Q: An exposed phenylalanine marks a largely helical site on bacterial ribose 5-phosphate isomerase B. What suits a 66-residue minibinder there?

The target is: MIGIASDHAGVDLKSFLIADLSRTGQPIRDFGPSGTESVDYPDFAQSLCRELQSGQVSRGILICGSGIGMSIAANRFRGVRAALVWNRETAALSRQHNNSNILVLPARFLDKPTALDIVNIWLSTDFEGGRHTRRVEKIELPG

The starting binder is: SAEEEMDQELIYYYSRLIAEAEEEGKPGIAQFYIKRMAQAFGLTEAEARERAAQYVRERDAARGNQ

Co-folded model of the target and the binder:
């Protein structure tokens, strides 16, 4: 199960990505919003990240205008590794090196084909492990 | 319909991604998107490759008219 959420700036891109992922049978849960009226992005980041922590979703996608707010909000959650990504290369590296479990997309700076490529590469790229495992483990603070 | 328009938009973007991956010398990525487009839209892989070739022809024709 993949979770997806946005703020008002990301709703159109979110809808496009859901349509793509649904065509390939990927189970997706949309955490909202459904409209383009102004909303508070931390509410949607929190809803998705809580379900990631509980194991109800295995990975998630967060979309806002710049991606910065969603990244900040998501990374407040223990065990969340949210990566702000803007191309295929950063999508792959965030998986390979950082074991990212939340993908953050900056809707104002991505066109649809780039976002489509990012999502598909991110979902299909494995964590490399090895020397990266210890580094990733250090991200979590004690206690 | 909105669903038909979304499907055509997706097919167009898959076609572009295939073509660009081939031009970048990334045949593994191109093949990934060929298979994904074929599965998603009930096409053969040959039909998906032809859609990518059509994208290239249309893009090149648009550039040649400048």
């Amino acid at each position: 199960m993949i979770g997806i959420a946005s703020d008002h700036a990301g709703v159109d891109l979110k809808s496009f990505l859901i349509a793509d992922l649904s065509r390939t049978g990927q189970p997706i849960r949309d955490f909202g919003p459904s409209g383009t009226e102004s909303v508070d992005y931390p509410d949607f980041a929190q809803s998705l990240c809580r379900e990631l922590q509980s194991g109800q979703v295995s990975r998630g996608i967060l979309i806002c205008g710049s991606g910065i707010g969603m990244s900040i909000a998501a990374n407040r959650f223990r065990g969340v590794r949210a990566a702000l990504v803007w191309n295929r290369e950063t999508a792959a590296l965030s998986r390979q090196h950082n074991n990212s479990n939340i993908l953050v997309l900056p809707a104002r700076f991505l066109d649809k084909p780039t976002a489509l490529d990012i999502v598909n590469i991110w979902l299909s790229t494995d964590f490399e492990g090895g020397r990266h495992t210890r580094r990733v483990e250090k991200i979590e603070l004690p206690g | 319909s909105a669903e038909e328009e979304m499907d055509q938009e997706l097919i167009y973007y898959y076609s572009r991604l295939i073509a660009e991956a081939e031009e970048e010398g990334k045949p593994g990525i191109a093949q990934f998107y060929i298979k994904r487009m074929a599965q998603a839209f009930g096409l053969t892989e040959a039909e998906a490759r032809e859609r990518a070739a059509q994208y290239v022809r249309e893009r090149d024709a648009a550039r040649g008219n400048q």

A: The binder's first helix covers that residue, the target's Phe16, and nearby Asp20. Its second helix meets the target's Asp117 and Asn120. All structures and binding outcomes here are computed rather than measured.

Q: In the binder's first helix, Tyr14 lies against the target's Asp20 and hydrogen-bonds to it. Frankly, is aspartate in place of Tyr14 bad news?

A: Yes, predicted binding suffers badly, and no reliable pose emerges. Aspartate probably leaves a gap while setting one negative charge against another.

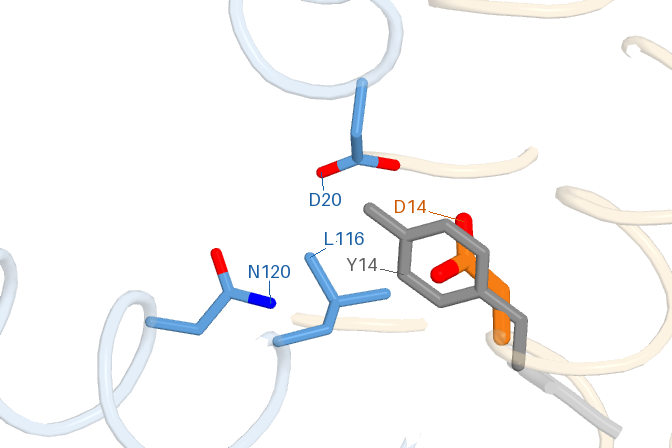
Aspartate (orange) in place of Tyr14 (gray), with target Asp20, Leu116 and Asn120 in blue. In every panel, a dashed line is a polar contact in that particular model; the description keeps to bonds found in a majority of the models.

Q: Binder Asp7 forms a salt bridge with the target's Arg23. With asparagine in its place, would binding get stronger?

A: No, it is predicted to weaken. Asparagine still hydrogen-bonds to Arg23, so the missing charge likely matters. Binder Arg36 also loses its hydrogen bond to target Thr24.

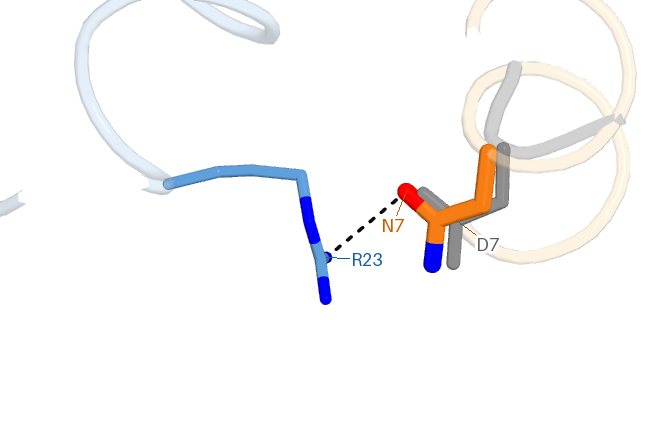
Asparagine in place of Asp7, beside target Arg23.

Q: In the binder's second helix, Tyr33 hydrogen-bonds to target Asp117 and touches Asn120, while Ala40 grazes target Arg23 and Thr24. What's the verdict on glutamate in place of Tyr33 with aspartate in place of Ala40?

A: Unfavourable, with far weaker predicted binding and no dependable pose. Glutamate may repel Asp117, but either edit could be responsible.

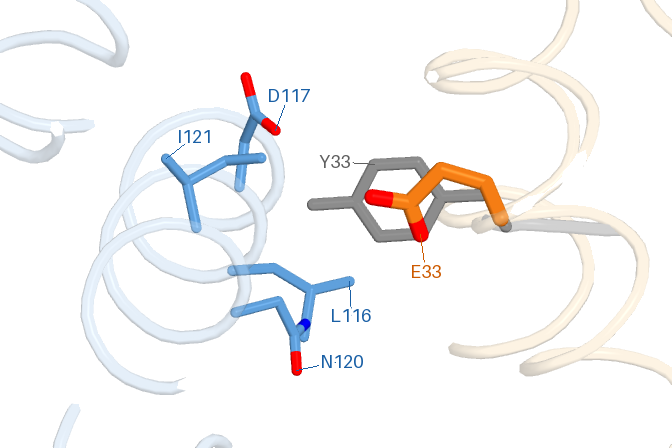
Glutamate in place of Tyr33, laid onto the earlier pose near target Asp117 and Asn120.

Q: Binder Met6 rests on the target's Phe16 and Ala19. Does proline in its place, with leucine in place of Tyr33, undermine the running best?

A: Yes, severely in the prediction, and the binder's placement is uncertain. Proline may distort the first helix, and leucine cannot supply tyrosine's hydrogen bonds. Their effects cannot be separated.

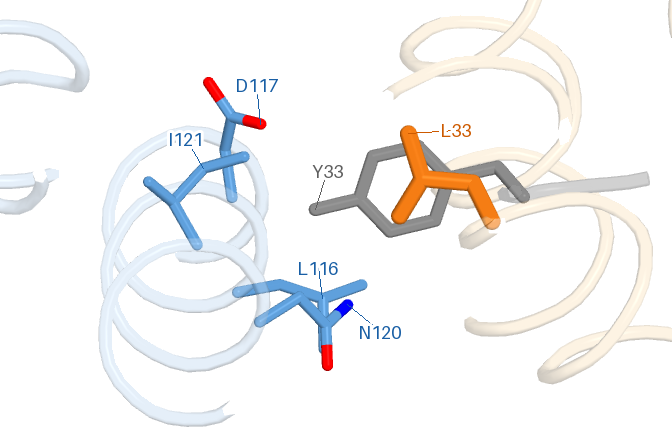
Leucine in place of Tyr33, near target Asp117 and Asn120.

Q: Binder Leu10 covers target Phe16, Ala19 and Asp20, and binder Ile29 touches target Arg88. Is isoleucine in place of Leu10, with methionine in place of Ile29, bad news?

A: Yes, modelled binding suffers. Isoleucine keeps leucine's partners, while methionine shifts to target Ile121. That shift could be the cost, as could isoleucine's branching close to the helix backbone.

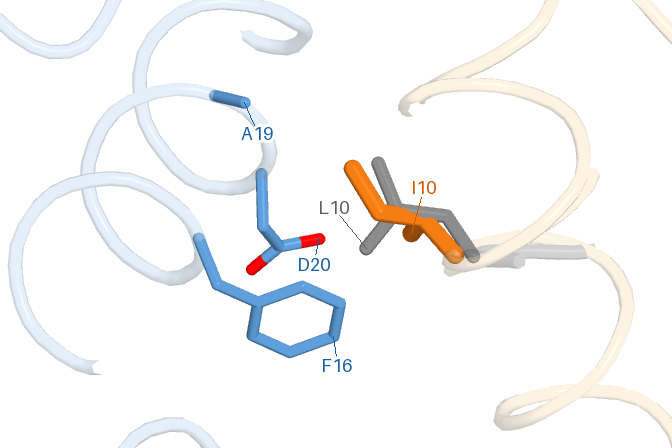
Isoleucine in place of Leu10, with target Phe16, Ala19 and Asp20.

Q: Binder Glu9 touches target Phe16 and pairs with Lys112. Binder Arg36 pairs with target Asp20 and hydrogen-bonds to Thr24 and Asn120. Would leucine in place of Glu9 and lysine in place of Arg36 strengthen binding?

A: Yes, it is predicted to strengthen, and this variant becomes the running best. Both salt bridges go, while the other contacts stay. Leucine may suit the greasy Phe16 ring better, though neither edit is isolated.

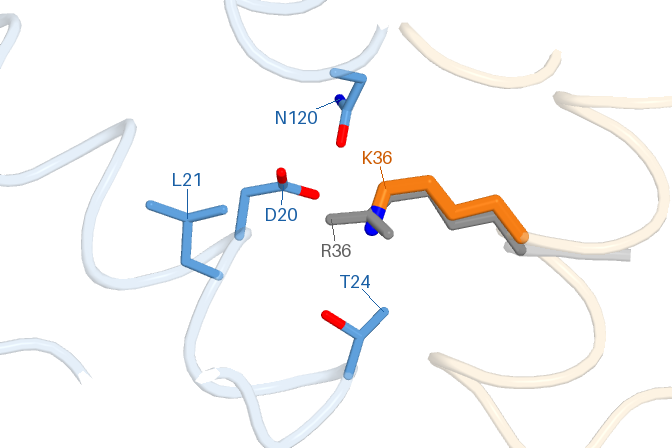
Lysine in place of Arg36, with target Asp20, Thr24 and Asn120.

Q: Binder Glu3 only brushes target Arg23, while binder Leu17 sits against target Leu116 and Asp117. What's the verdict on alanine in place of Glu3 with tryptophan in place of Leu17?

A: Strongly unfavourable for computed binding, with no trustworthy pose. Tryptophan may be too bulky here, though the alanine could contribute.

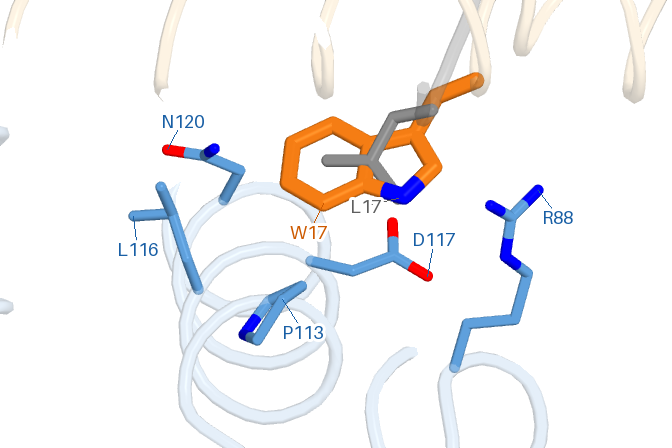
Tryptophan in place of Leu17, near target Pro113, Leu116 and Asp117.

Q: Binder Ala40 now rests on target Arg23. Does glycine in its place undermine the running best?

A: No, predicted binding keeps pace, but the variant is not adopted. Glycine only skims target Arg23 and Thr24. Gains and losses elsewhere may cancel: binder Tyr14 picks up target Leu116 and Asn120, for instance, while binder Leu9 leaves target Phe16.

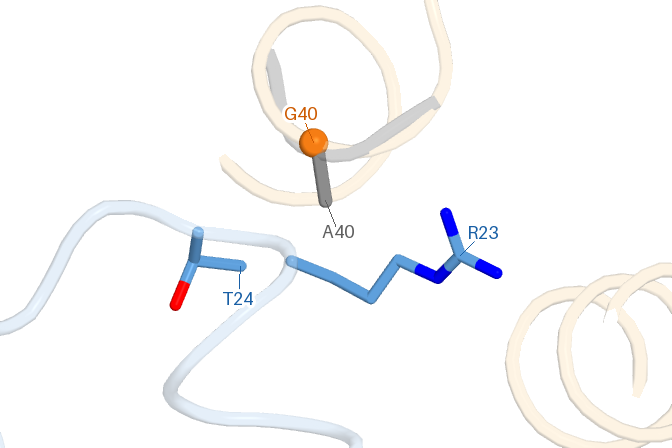
Glycine in place of Ala40, beside target Arg23 and Thr24.

Q: Binder Leu10 now touches target Phe16 and Asp20, and binder Phe32 lies on target Asn120 and Ser124. Is phenylalanine in place of Leu10, with histidine in place of Phe32, bad news?

A: Yes, predicted binding suffers greatly. Histidine hardly reaches its partners. The new phenylalanine touches target Phe16, Ala19 and Asp20, but binder Met6 and Leu9 lose Phe16. The larger ring may crowd them out, though both edits could hurt.

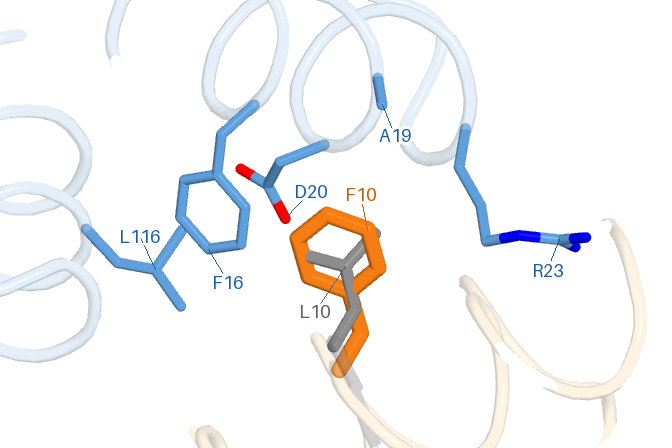
Phenylalanine in place of Leu10, with target Phe16, Ala19 and Asp20.

Q: Binder Tyr13 contacts target Phe16, Lys112 and Pro113. If the binder carried asparagine in its place, plus glycine in place of Leu10, would binding get stronger?

A: No, it is expected to weaken sharply, and no pose is convincing. Glycine removes leucine's packing and may loosen the helix. Asparagine's share is unknown.

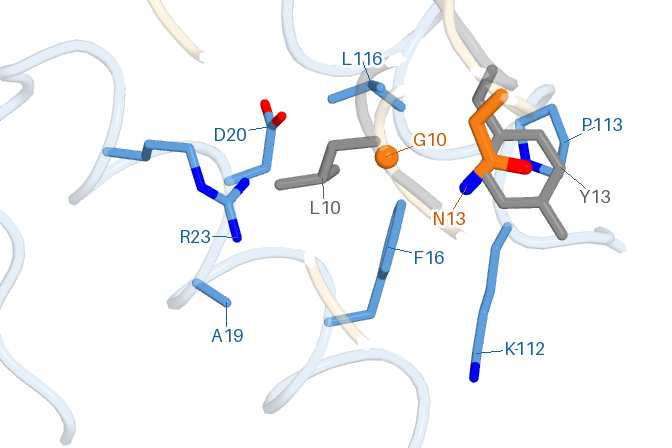
Asparagine in place of Tyr13 and glycine in place of Leu10, near target Phe16, Asp20 and Pro113.

Q: Binder Leu9 touches target Phe16, and binder Tyr14 still bonds to target Asp20. What's the verdict on methionine in place of Leu9 with phenylalanine in place of Tyr14?

A: Unfavourable, with much weaker modelled binding. Methionine keeps Phe16, phenylalanine trades Asp20 for target Leu116, and binder Ala40 leaves target Arg23. The missing hydroxyl is the likeliest cause, though it is not tested alone.

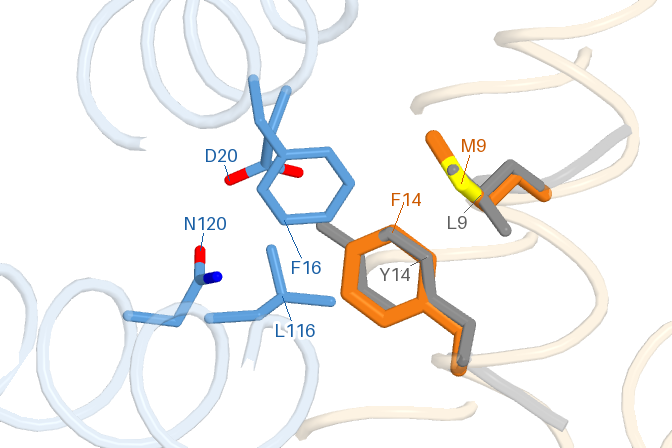
Phenylalanine in place of Tyr14 and methionine in place of Leu9, with target Phe16, Asp20 and Leu116.

Q: Binder Ala21, in the first helix, has no steady partner, and binder Ala40 touches target Arg23. Does aspartate in place of Ala21, with glycine in place of Ala40, undermine the running best?

A: No, it is predicted to build on it, and both edits carry forward. Asp21 forms a salt bridge with target Arg88 as binder Glu24 loses its own. Glycine again makes little contact and was neutral alone, so the gain probably depends on aspartate, perhaps better placed than Glu24.

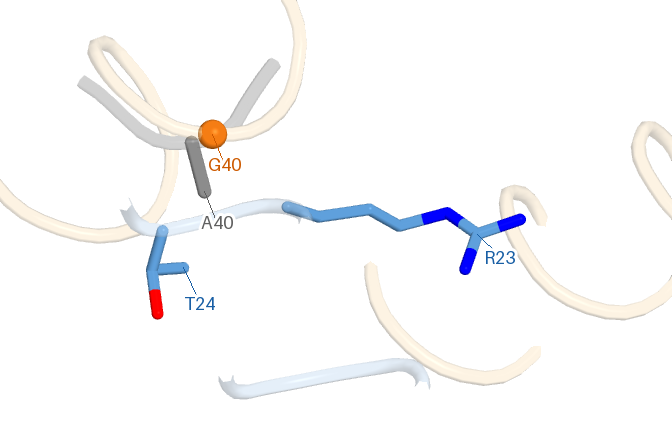
Glycine in place of Ala40, with target Arg23 and Thr24.

Q: Binder Ala2 makes no lasting target contact. Is proline in its place bad news?

A: No, the prediction is neutral, and alanine stays. Proline finds no steady partner either, and is probably tolerated because it sits in the helix's first turn.

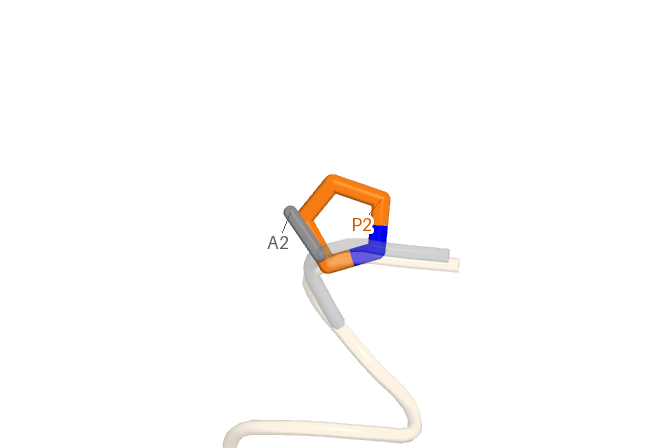
Proline in place of Ala2, with no target residue close enough to draw.

Q: Binder Tyr13 still lies across target Phe16, Lys112 and Pro113. Would alanine in its place strengthen binding?

A: Yes, computed binding gets stronger, making this the running best. Alanine keeps only Pro113, but binder Leu9 gains Phe16 and Lys112, and binder Met6 gains target Ser15. Some contacts go, including binder Tyr14's bond to target Asn120. A small, helix-friendly residue may let its neighbours settle better.

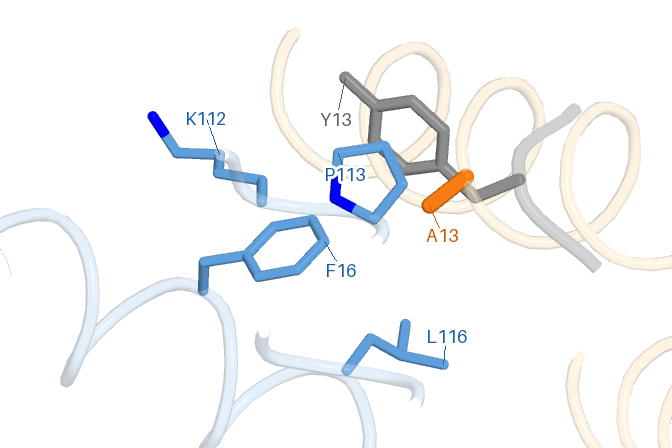
Alanine in place of Tyr13, with target Phe16, Lys112 and Pro113.

Q: Binder Leu9 now touches target Phe16 and Lys112, and binder Phe41 leans on target Arg23. What's the verdict on isoleucine in place of Leu9 with lysine in place of Phe41?

A: Unfavourable, with weaker predicted binding. Isoleucine keeps only Phe16. Lysine brings positive charge near Arg23, which loses a backbone hydrogen bond with binder Gly40. Repulsion and lost packing may both contribute.

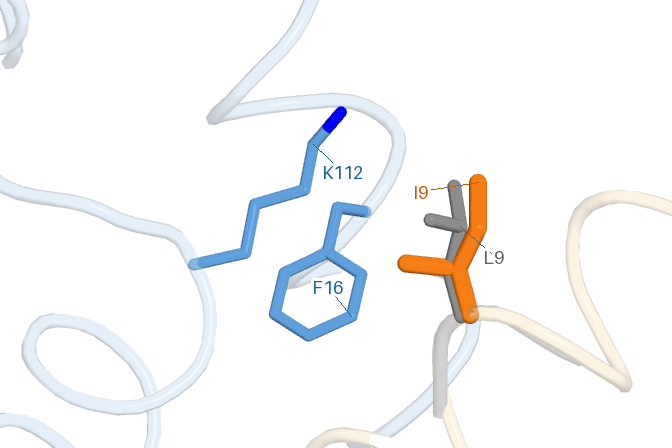
Isoleucine in place of Leu9, beside target Phe16 and Lys112.

Q: Binder Lys36 hydrogen-bonds to target Thr24 and Asn120. Does asparagine in its place undermine the running best?

A: No, modelled binding keeps pace, though lysine stays. Asparagine simply rests against Thr24, suggesting those hydrogen bonds add little.

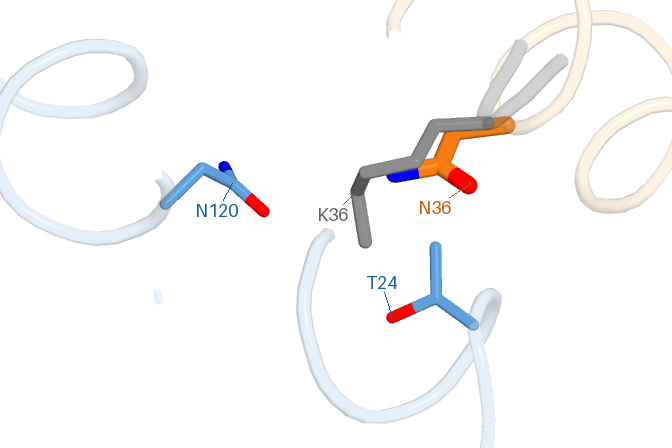
Asparagine in place of Lys36, with target Thr24 and Asn120.

Q: Binder Arg16 pairs with target Asp111 and touches Pro113, while Lys26, in the binder's loop, sits near the target's like-charged Arg88. Is aspartate in place of Arg16, with leucine in place of Lys26, bad news?

A: Yes, predicted binding suffers. Aspartate keeps Pro113 but loses the salt bridge, and leucine scarcely meets Arg88. The lost pairing may outweigh any relief from repulsion.

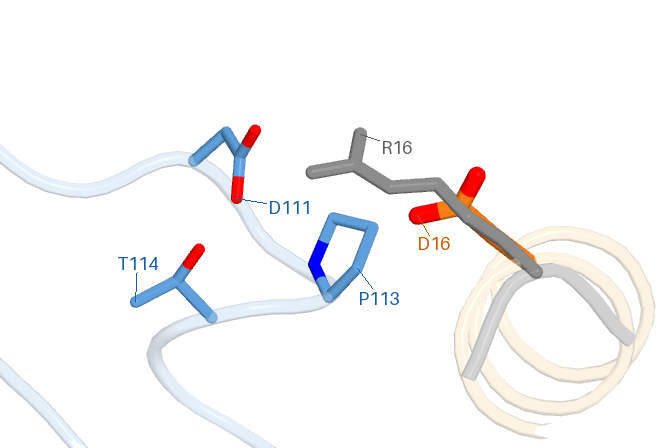
Aspartate in place of Arg16, near target Asp111, Pro113 and Thr114.

Q: Which design comes out best overall?

A: The one carrying Leu9, Ala13, Asp21, Lys36 and Gly40. It is predicted to bind far better than the start, with a confidently modelled interface.

Its sequence is: SAEEEMDQLLIYAYSRLIAEDEEEGKPGIAQFYIKKMAQGFGLTEAEARERAAQYVRERDAARGNQ

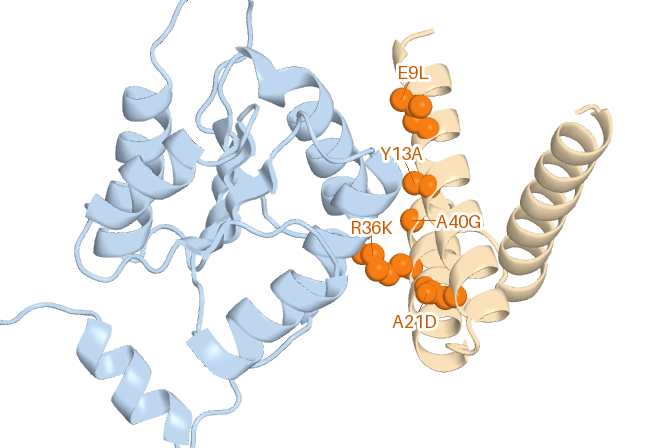
The final complex, with the target pale blue, the binder pale orange and the changed side chains as orange spheres.

Q: So what does this target want from a binder?

A: Around the target's Phe16, the predictions favour nonpolar binder residues: Met6, Leu9, Leu10 and a small Ala13. They favour binder tyrosines at 14 and 33, hydrogen-bonding to target Asp20 and Asp117. They also favour complementary charges, with binder Asp7, Asp21 and Arg16 facing target Arg23, Arg88 and Asp111 respectively. Binder positions 2, 36 and 40 tolerate some change.

They argue against aspartate at binder position 14 and against neutralising Asp7. Less certainly, since these edits come in pairs, they discourage reshaping Leu10, replacing Tyr33, removing Tyr14's hydroxyl, reversing Arg16's charge, and putting proline at 6, tryptophan at 17 or lysine at 41.